Engineer: The target is a TonB C-terminal domain-containing protein from Gammaproteobacteria: MLERTQRPRRKFISASTKEYKYASYMDAWRRKVERVGNLNYPKEAKRLNLSGSLRLDVALNKDGTINEITLRKSSGEKLLDDAAIKIVELAAPFSPFPENIENQVDVLHILRTWQFINNRSFR

The starting nanobody, numbered sequentially along its chain, is: QVQLVESGGGLVRTGGSLRLSCAASGSSVSFYFAKWYRQAPGLQREWIATIFSDGTTRYASSVEGRFTGSRENEETVYLYLNNLEPEDTAVYYCEVLVVGSTRLYWGQGTQVTVSS

The two are predicted to dock like this:
């Protein structure tokens, strides 16, 4: 197992991020996760009519693979929290960083609140 | 701190089977998902299976149909290796994302050697 000996350059972005290169990357990432989540919407959440929201911090490596996943705020329902994390894992790997990000960032943290709405929509 | 221990590796003949396990040492933890990887000398680490907390699984095409992952309980996952071939020779690792943790944990690996 390789041990990391340098501190990676980390950048944190969210829906409030205005710089175009990061906002553009996050938008593409969001669309993929939403697509996968709606295709893989948790059946038990549908059956139980569960709705809720949670906040994830998904850290990506330059090649689009997952570095870390952190549950920043729970929905209060383990079923929904687990489902959101599963959806992110199913959607991985994501697009490699474009060159203008790759040159500056080793790990990109994307913070987003995800919602399970009306037992049929993930966004 | 969580420590993961892979076990169940060994020497088997072509066509043989093994059961690998990945378990937390010394404490009870739950995982969001567990992944199995393998690495042969001089090659890049290869993802082979993912086991989610709801029991669902995904497999790399190289092992689908021969390997089966399962969750035994909250802190132990297995990987059943069937119809083993010499090219399956590698160190097998598990990686988990533990409930309540921001980190992915890795074990030390377990050696699988498949002879003719």
């Amino acid at each position: 197992m390789l041990e990391r000996t340098q501190r990676p350059r980390r950048k944190f972005i969210s829906a409030s991020t205005k710089e175009y290169k990061y906002a553009s990357y996050m938008d593409a990432w969001r669309r993929k996760v939403e697509r996968v989540g709606n295709l893989n919407y948790p059946k038990e959440a549908k059956r139980l009519n569960l709705s809720g929201s949670l906040r994830l911090d998904v850290a990506l490596n330059k090649d689009g693979t997952i570095n870390e996943i952190t549950l920043r705020k729970s929905s209060g329902e383990k079923l929904l929290d687990d489902a959101a994390i599963k959806i992110v894992e199913l959607a991985a790997p994501f697009s490699p960083f474009p060159e203008n990000i790759e040159n500056q960032v080793d790990v990109l943290h994307i913070l987003r609140t995800w919602q399970f709405i009306n037992n049929r929509s993930f966004r | 701190q969580v420590q993961l221990v892979e076990s169940g590796g060994g020497l088997v003949r072509t066509g043989g089977s093994l059961r690998l396990s990945c378990a937390a040492s010394g404490s009870s933890v739950s995982f969001y998902f567990a992944k199995w990887y393998r690495q042969a000398p001089g090659l890049q680490r290869e993802w082979i299976a993912t086991i989610f907390s709801d029991g669902t699984t995904r497999y790399a095409s190289s092992v689908e149909g021969r390997f089966t992952g399962s969750r035994e309980n909250e802190e132990t996952v297995y990987l059943y290796l069937n119809n083993l071939e010499p090219e399956d020779t590698a160190v097998y690792y598990c990686e988990v994302l533990v409930v309540g943790s921001t980190r992915l944990y890795w074990g030390q690996g377990t050696q699988v050697t498949v002879s003719s």

Analyst: All structures and outcomes here are computed predictions, with no experimental check.

Engineer: What does p.Phe33Leu do in the nanobody's CDR1?

Analyst: Predicted affinity decreases sharply. Phe33 rests against the target's Ile69, on a strand, and Ile85 and Glu89, on a helix. The mutant cannot be placed reliably, perhaps because leucine covers less of that surface than a flat ring.

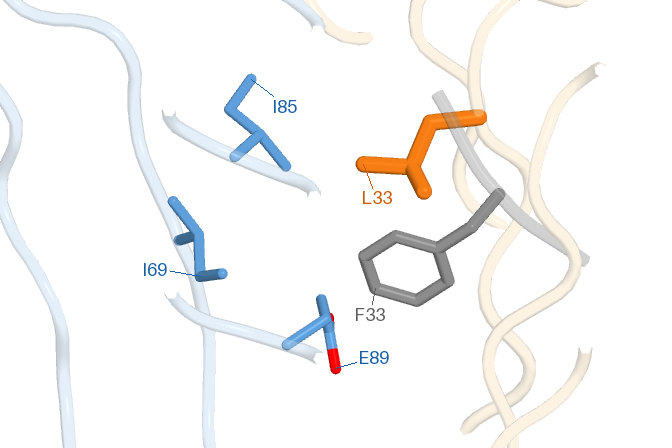
The p.Phe33Leu site, with the old side chain gray, the new one orange, and target Ile69, Ile85 and Glu89 blue. Here and below, any dashes link polar atoms that lie close in one sampled model; the description keeps to bonds found in a majority of the models.

Engineer: And p.Tyr32Trp + p.Ser53Thr?

Analyst: That is a poorer predicted binder, with an uncertain pose. Tyr32 lies against target Asp82 and Ile85, while Ser53 in CDR2 hydrogen-bonds to Asp82. Both mutations add bulk near that aspartate, but this pair cannot separate their effects.

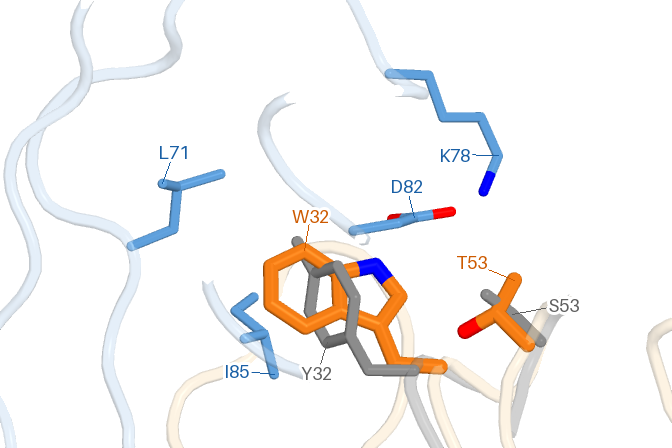
p.Tyr32Trp + p.Ser53Thr, overlaid on the earlier pose beside target Asp82 and Ile85.

Engineer: How does p.Tyr32Ile fare?

Analyst: It is a much poorer predicted binder. No dependable pose emerges, and a short, branched side chain probably cannot reproduce the tyrosine's fit against target Asp82 and Ile85.

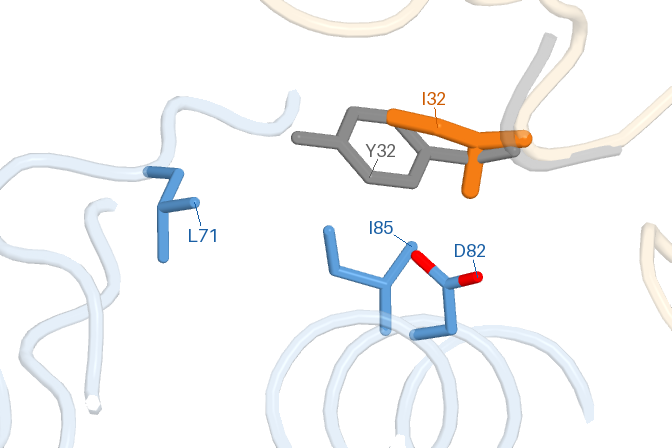
p.Tyr32Ile, overlaid on the earlier pose near target Leu71, Asp82 and Ile85.

Engineer: What about p.Phe33Lys + p.Asp54Trp?

Analyst: Predicted affinity decreases steeply, and the placement becomes unclear. A charge replaces the ring beside the target's isoleucines, and CDR2 gives up Asp54, which forms a salt bridge with target Lys86. Either could be responsible.

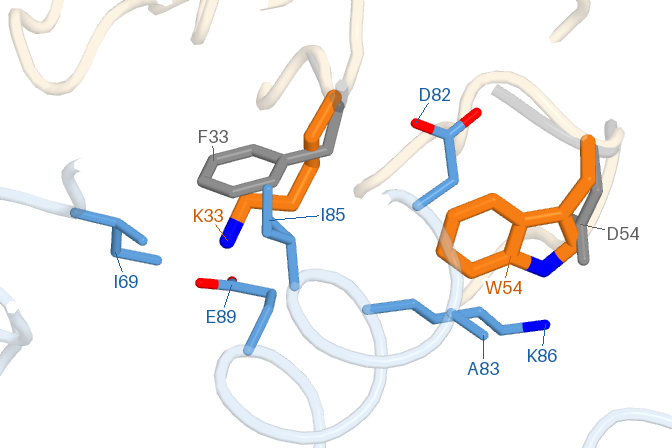
p.Phe33Lys + p.Asp54Trp, overlaid on the earlier pose with target Ile69, Ile85, Lys86 and Glu89.

Engineer: What happens with p.Tyr32Trp alone?

Analyst: The mutant is a far poorer predicted binder, with no settled pose. Aromatic character is apparently not enough beside target Asp82 and Ile85, where tryptophan may be too large. The contacts don't explain why it fares less badly alongside p.Ser53Thr.

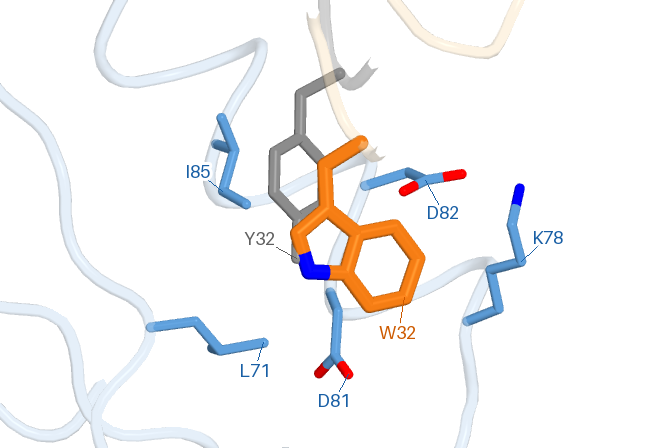
p.Tyr32Trp near target Leu71, Asp82 and Ile85.

Engineer: And p.Thr50Asn + p.Leu97Met?

Analyst: There is a large decrease in predicted affinity, and the binding mode is unresolved. Thr50 in CDR2 only grazes target Glu89, whereas Leu97 in CDR3 sits against target Ile69. Flexible methionine might fit less snugly, though the asparagine could also matter.

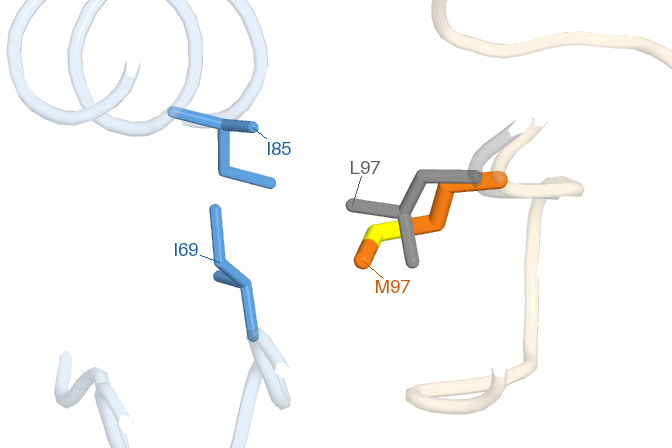
p.Leu97Met, overlaid on the earlier pose near target Ile69 and Ile85.

Engineer: What does p.Phe33Tyr give?

Analyst: A much poorer predicted binder that cannot be positioned with confidence. The only addition is a hydroxyl, which may lack room or a hydrogen-bond partner where Phe33 meets target Ile69, Ile85 and Glu89.

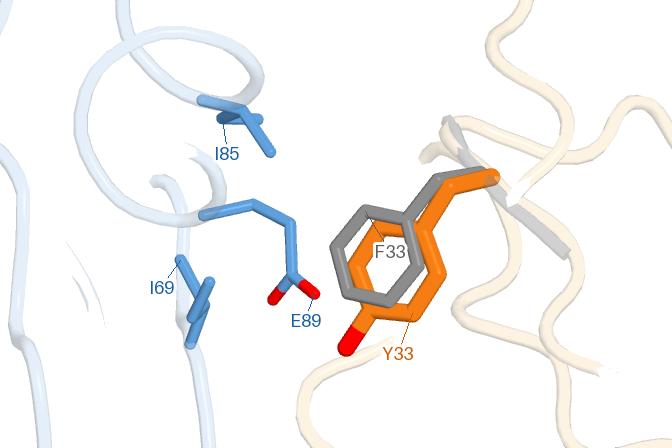
p.Phe33Tyr, overlaid on the earlier pose with target Ile69, Ile85 and Glu89.

Engineer: How about p.Lys35Arg in CDR1?

Analyst: Predicted affinity decreases greatly. Lys35 touches target Glu89 and forms a salt bridge with it. Arginine keeps the charge yet yields no trustworthy pose, suggesting that size and geometry matter too.

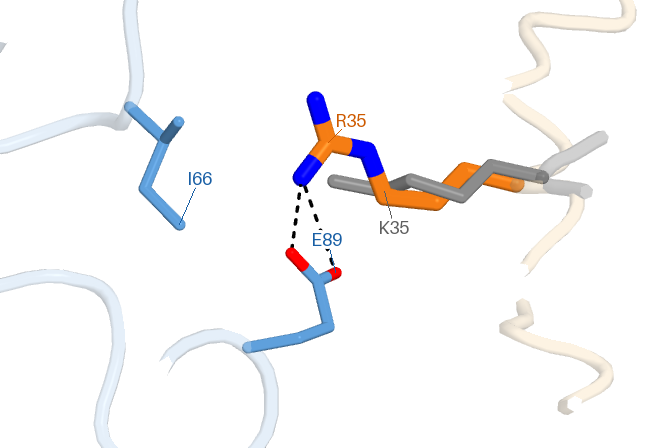
p.Lys35Arg with target Ile66 and Glu89.

Engineer: And p.Thr56Glu in CDR2?

Analyst: Predicted affinity increases. Thr56 hydrogen-bonds to target Lys86, whereas Glu56 lies against that lysine and forms a salt bridge. A second acid alongside the nanobody's Asp54 plausibly complements the positive charge better. This mutant becomes the running best.

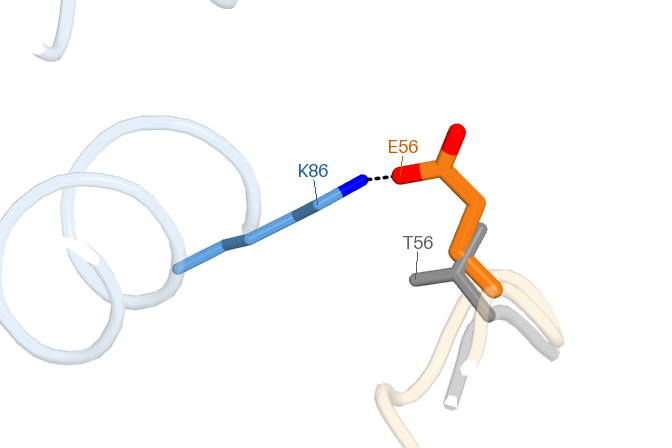
p.Thr56Glu beside target Lys86.

Engineer: On that background, what does p.Tyr32His + p.Leu97Gln do?

Analyst: It makes a far poorer predicted binder, whose pose is in doubt. Polar side chains replace those touching target Ile85 and Ile69, respectively. Lost hydrophobic contact is a reasonable guess, but neither mutation can be singled out.

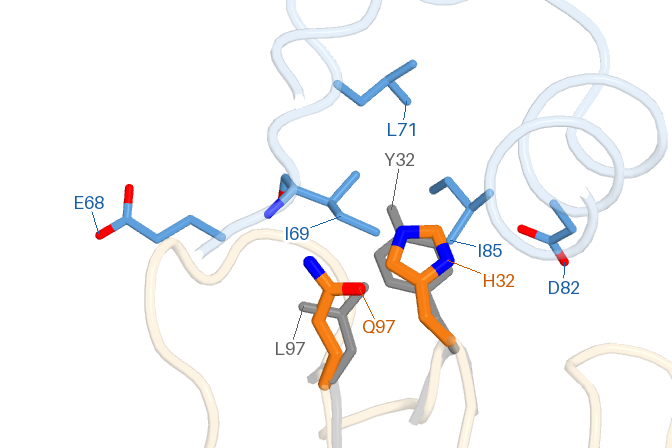
p.Tyr32His + p.Leu97Gln, overlaid on the earlier pose with target Ile69, Asp82 and Ile85.

Engineer: What about p.Phe33His + p.Phe52Ser?

Analyst: Predicted affinity decreases markedly. In the running best, Phe33 meets target Ile85 and Glu89, and Phe52 in CDR2 covers target Lys86, Glu89 and Leu90. Making both smaller and polar probably strips much of the contact with the helix, and no reliable pose remains.

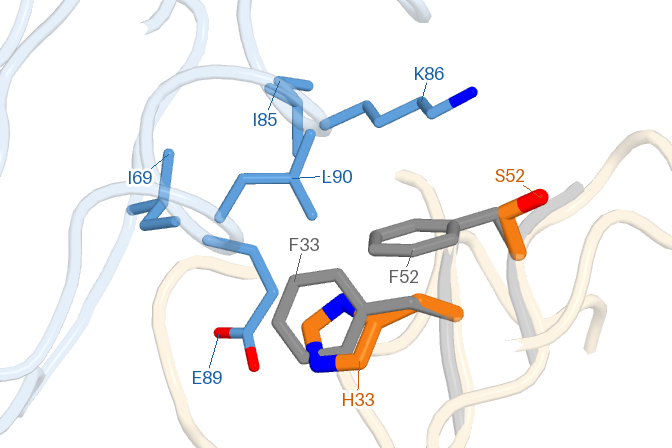
p.Phe33His + p.Phe52Ser, overlaid on the earlier pose with target Ile85, Lys86, Glu89 and Leu90.

Engineer: And p.Arg58Ser in CDR2?

Analyst: This mutant is a much poorer predicted binder, with an ill-defined placement. Arg58 leans against target Leu90. Arginine's long side chain can provide nonpolar contact, and serine is probably too short to do so.

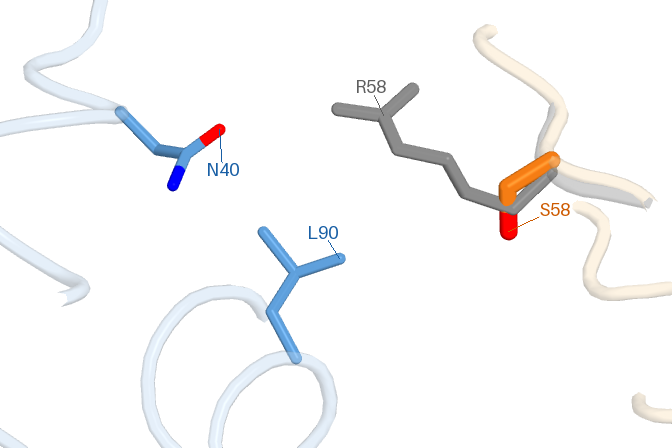
p.Arg58Ser, overlaid on the earlier pose near target Asn40 and Leu90.

Engineer: How does p.Thr102Ser in CDR3 compare?

Analyst: It is a far better predicted binder. Thr102 touches target Glu68 and Thr70, and its backbone hydrogen-bonds to that of target Ile69. Ser102 keeps that bond and the Thr70 contact but loses the Glu68 contact. Dropping a methyl might ease the fit against the strand, though the contacts don't explain so large a gain. It joins p.Thr56Glu in the running best.

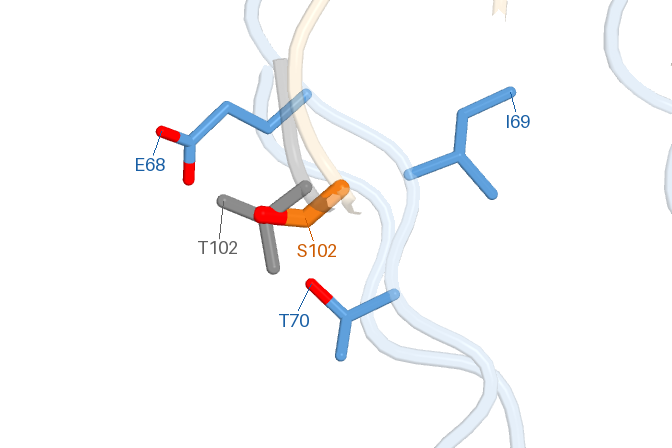
p.Thr102Ser beside target Glu68, Ile69 and Thr70.

Engineer: What comes of p.Lys35His + p.Leu104Ser?

Analyst: A steep decrease in predicted affinity, and an unreliable pose. Histidine is shorter than lysine and mostly neutral, so it is unlikely to keep the salt bridge to target Glu89. Serine also replaces CDR3's Leu104, a hydrophobic partner for Ile66 in a target loop. Both could contribute.

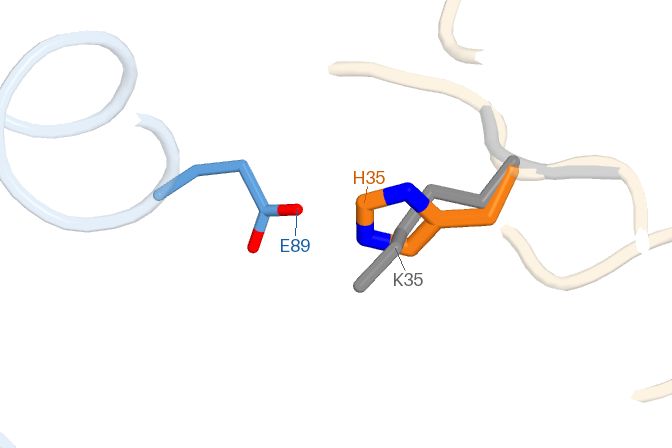
p.Lys35His, overlaid on the earlier pose near target Glu89.

Engineer: And p.Lys35Asp?

Analyst: Again, predicted affinity decreases sharply, with no clear binding mode. An acid replaces the salt-bridge partner of target Glu89 and could repel it. Since arginine also fares badly, the site seems to need lysine's shape as well as its charge.

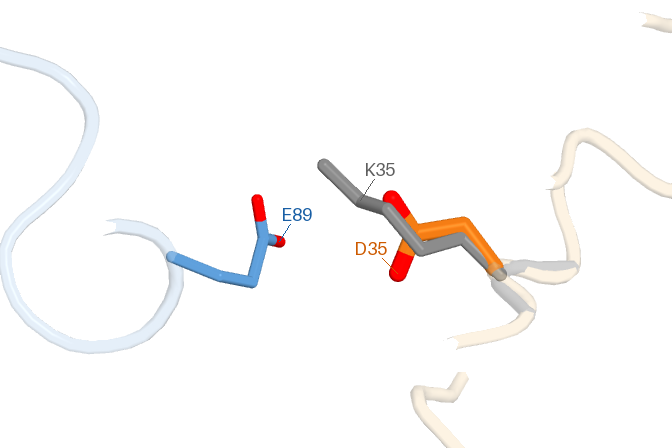
p.Lys35Asp, overlaid on the earlier pose near target Glu89.

Engineer: What does p.Ser53Arg + p.Leu104Phe do?

Analyst: The pair gives a better predicted binder. Where Ser53 hydrogen-bonds to target Asp82, Arg53 forms a salt bridge with it and also touches target Lys78, despite their like charges. Phe104 keeps the leucine's contact with target Ile66 and extends to Asn67. The charge pairing, the broader ring or both may help, and both mutations enter the running best.

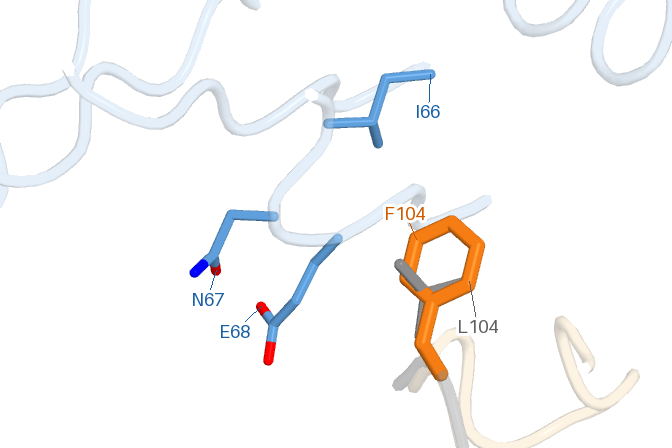
p.Leu104Phe with target Ile66, Asn67 and Glu68.

Engineer: How does p.Phe52Leu fare?

Analyst: It is a far poorer predicted binder and cannot be placed with any certainty. Leucine is still hydrophobic, but probably cannot span target Lys86, Glu89 and Leu90 as the ring does. Phe52 stays.

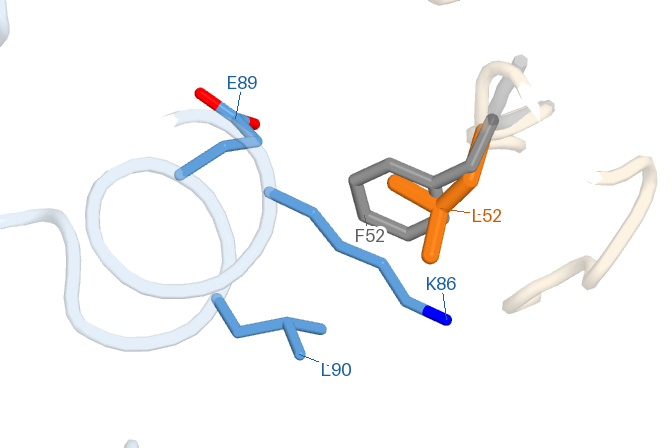
p.Phe52Leu, overlaid on the earlier pose with target Lys86, Glu89 and Leu90.

Engineer: Which design is best overall?

Analyst: The one carrying p.Ser53Arg + p.Thr56Glu + p.Thr102Ser + p.Leu104Phe. It is a far better predicted binder than the start, and its interface is modelled with confidence.

Its sequence is: QVQLVESGGGLVRTGGSLRLSCAASGSSVSFYFAKWYRQAPGLQREWIATIFRDGETRYASSVEGRFTGSRENEETVYLYLNNLEPEDTAVYYCEVLVVGSSRFYWGQGTQVTVSS

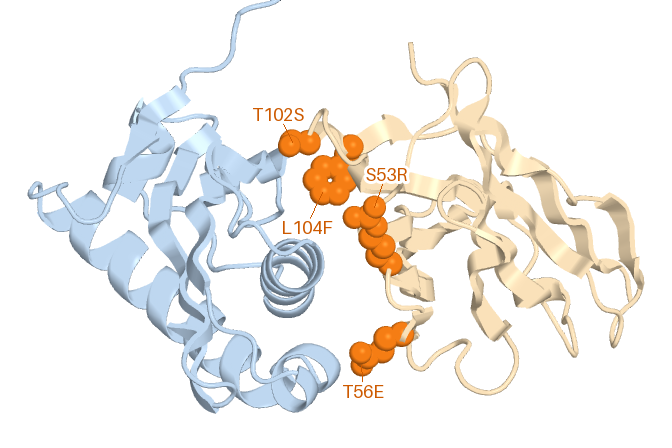
The whole final complex, with the target pale blue, the nanobody pale orange and the side chains that differ from the start as orange spheres.

Engineer: So what does this target want from a binder?

Analyst: The predictions favor closely fitting aromatic rings on its helix: the nanobody's Tyr32 against target Asp82 and Ile85, Phe33 against Ile85 and Glu89, and Phe52 across Lys86, Glu89 and Leu90. They also favor matching that helix's charges, with the nanobody's Lys35 for target Glu89, Asp54 and Glu56 for Lys86, and possibly Arg53 for Asp82. A long side chain at nanobody position 58 appears to suit target Leu90.

Along the target's strand, they favor a small Ser102 in CDR3, with its backbone bonded to target Ile69. The nanobody's Leu97 and Phe104 supply hydrophobic contact with target Ile69 and Ile66, although those positions change only in paired mutations, so the evidence is weaker.

The changes to avoid are shortening Arg58 to serine and replacing Tyr32, Phe33, Lys35 or Phe52, where even the conservative substitutions tried sharply decrease predicted affinity.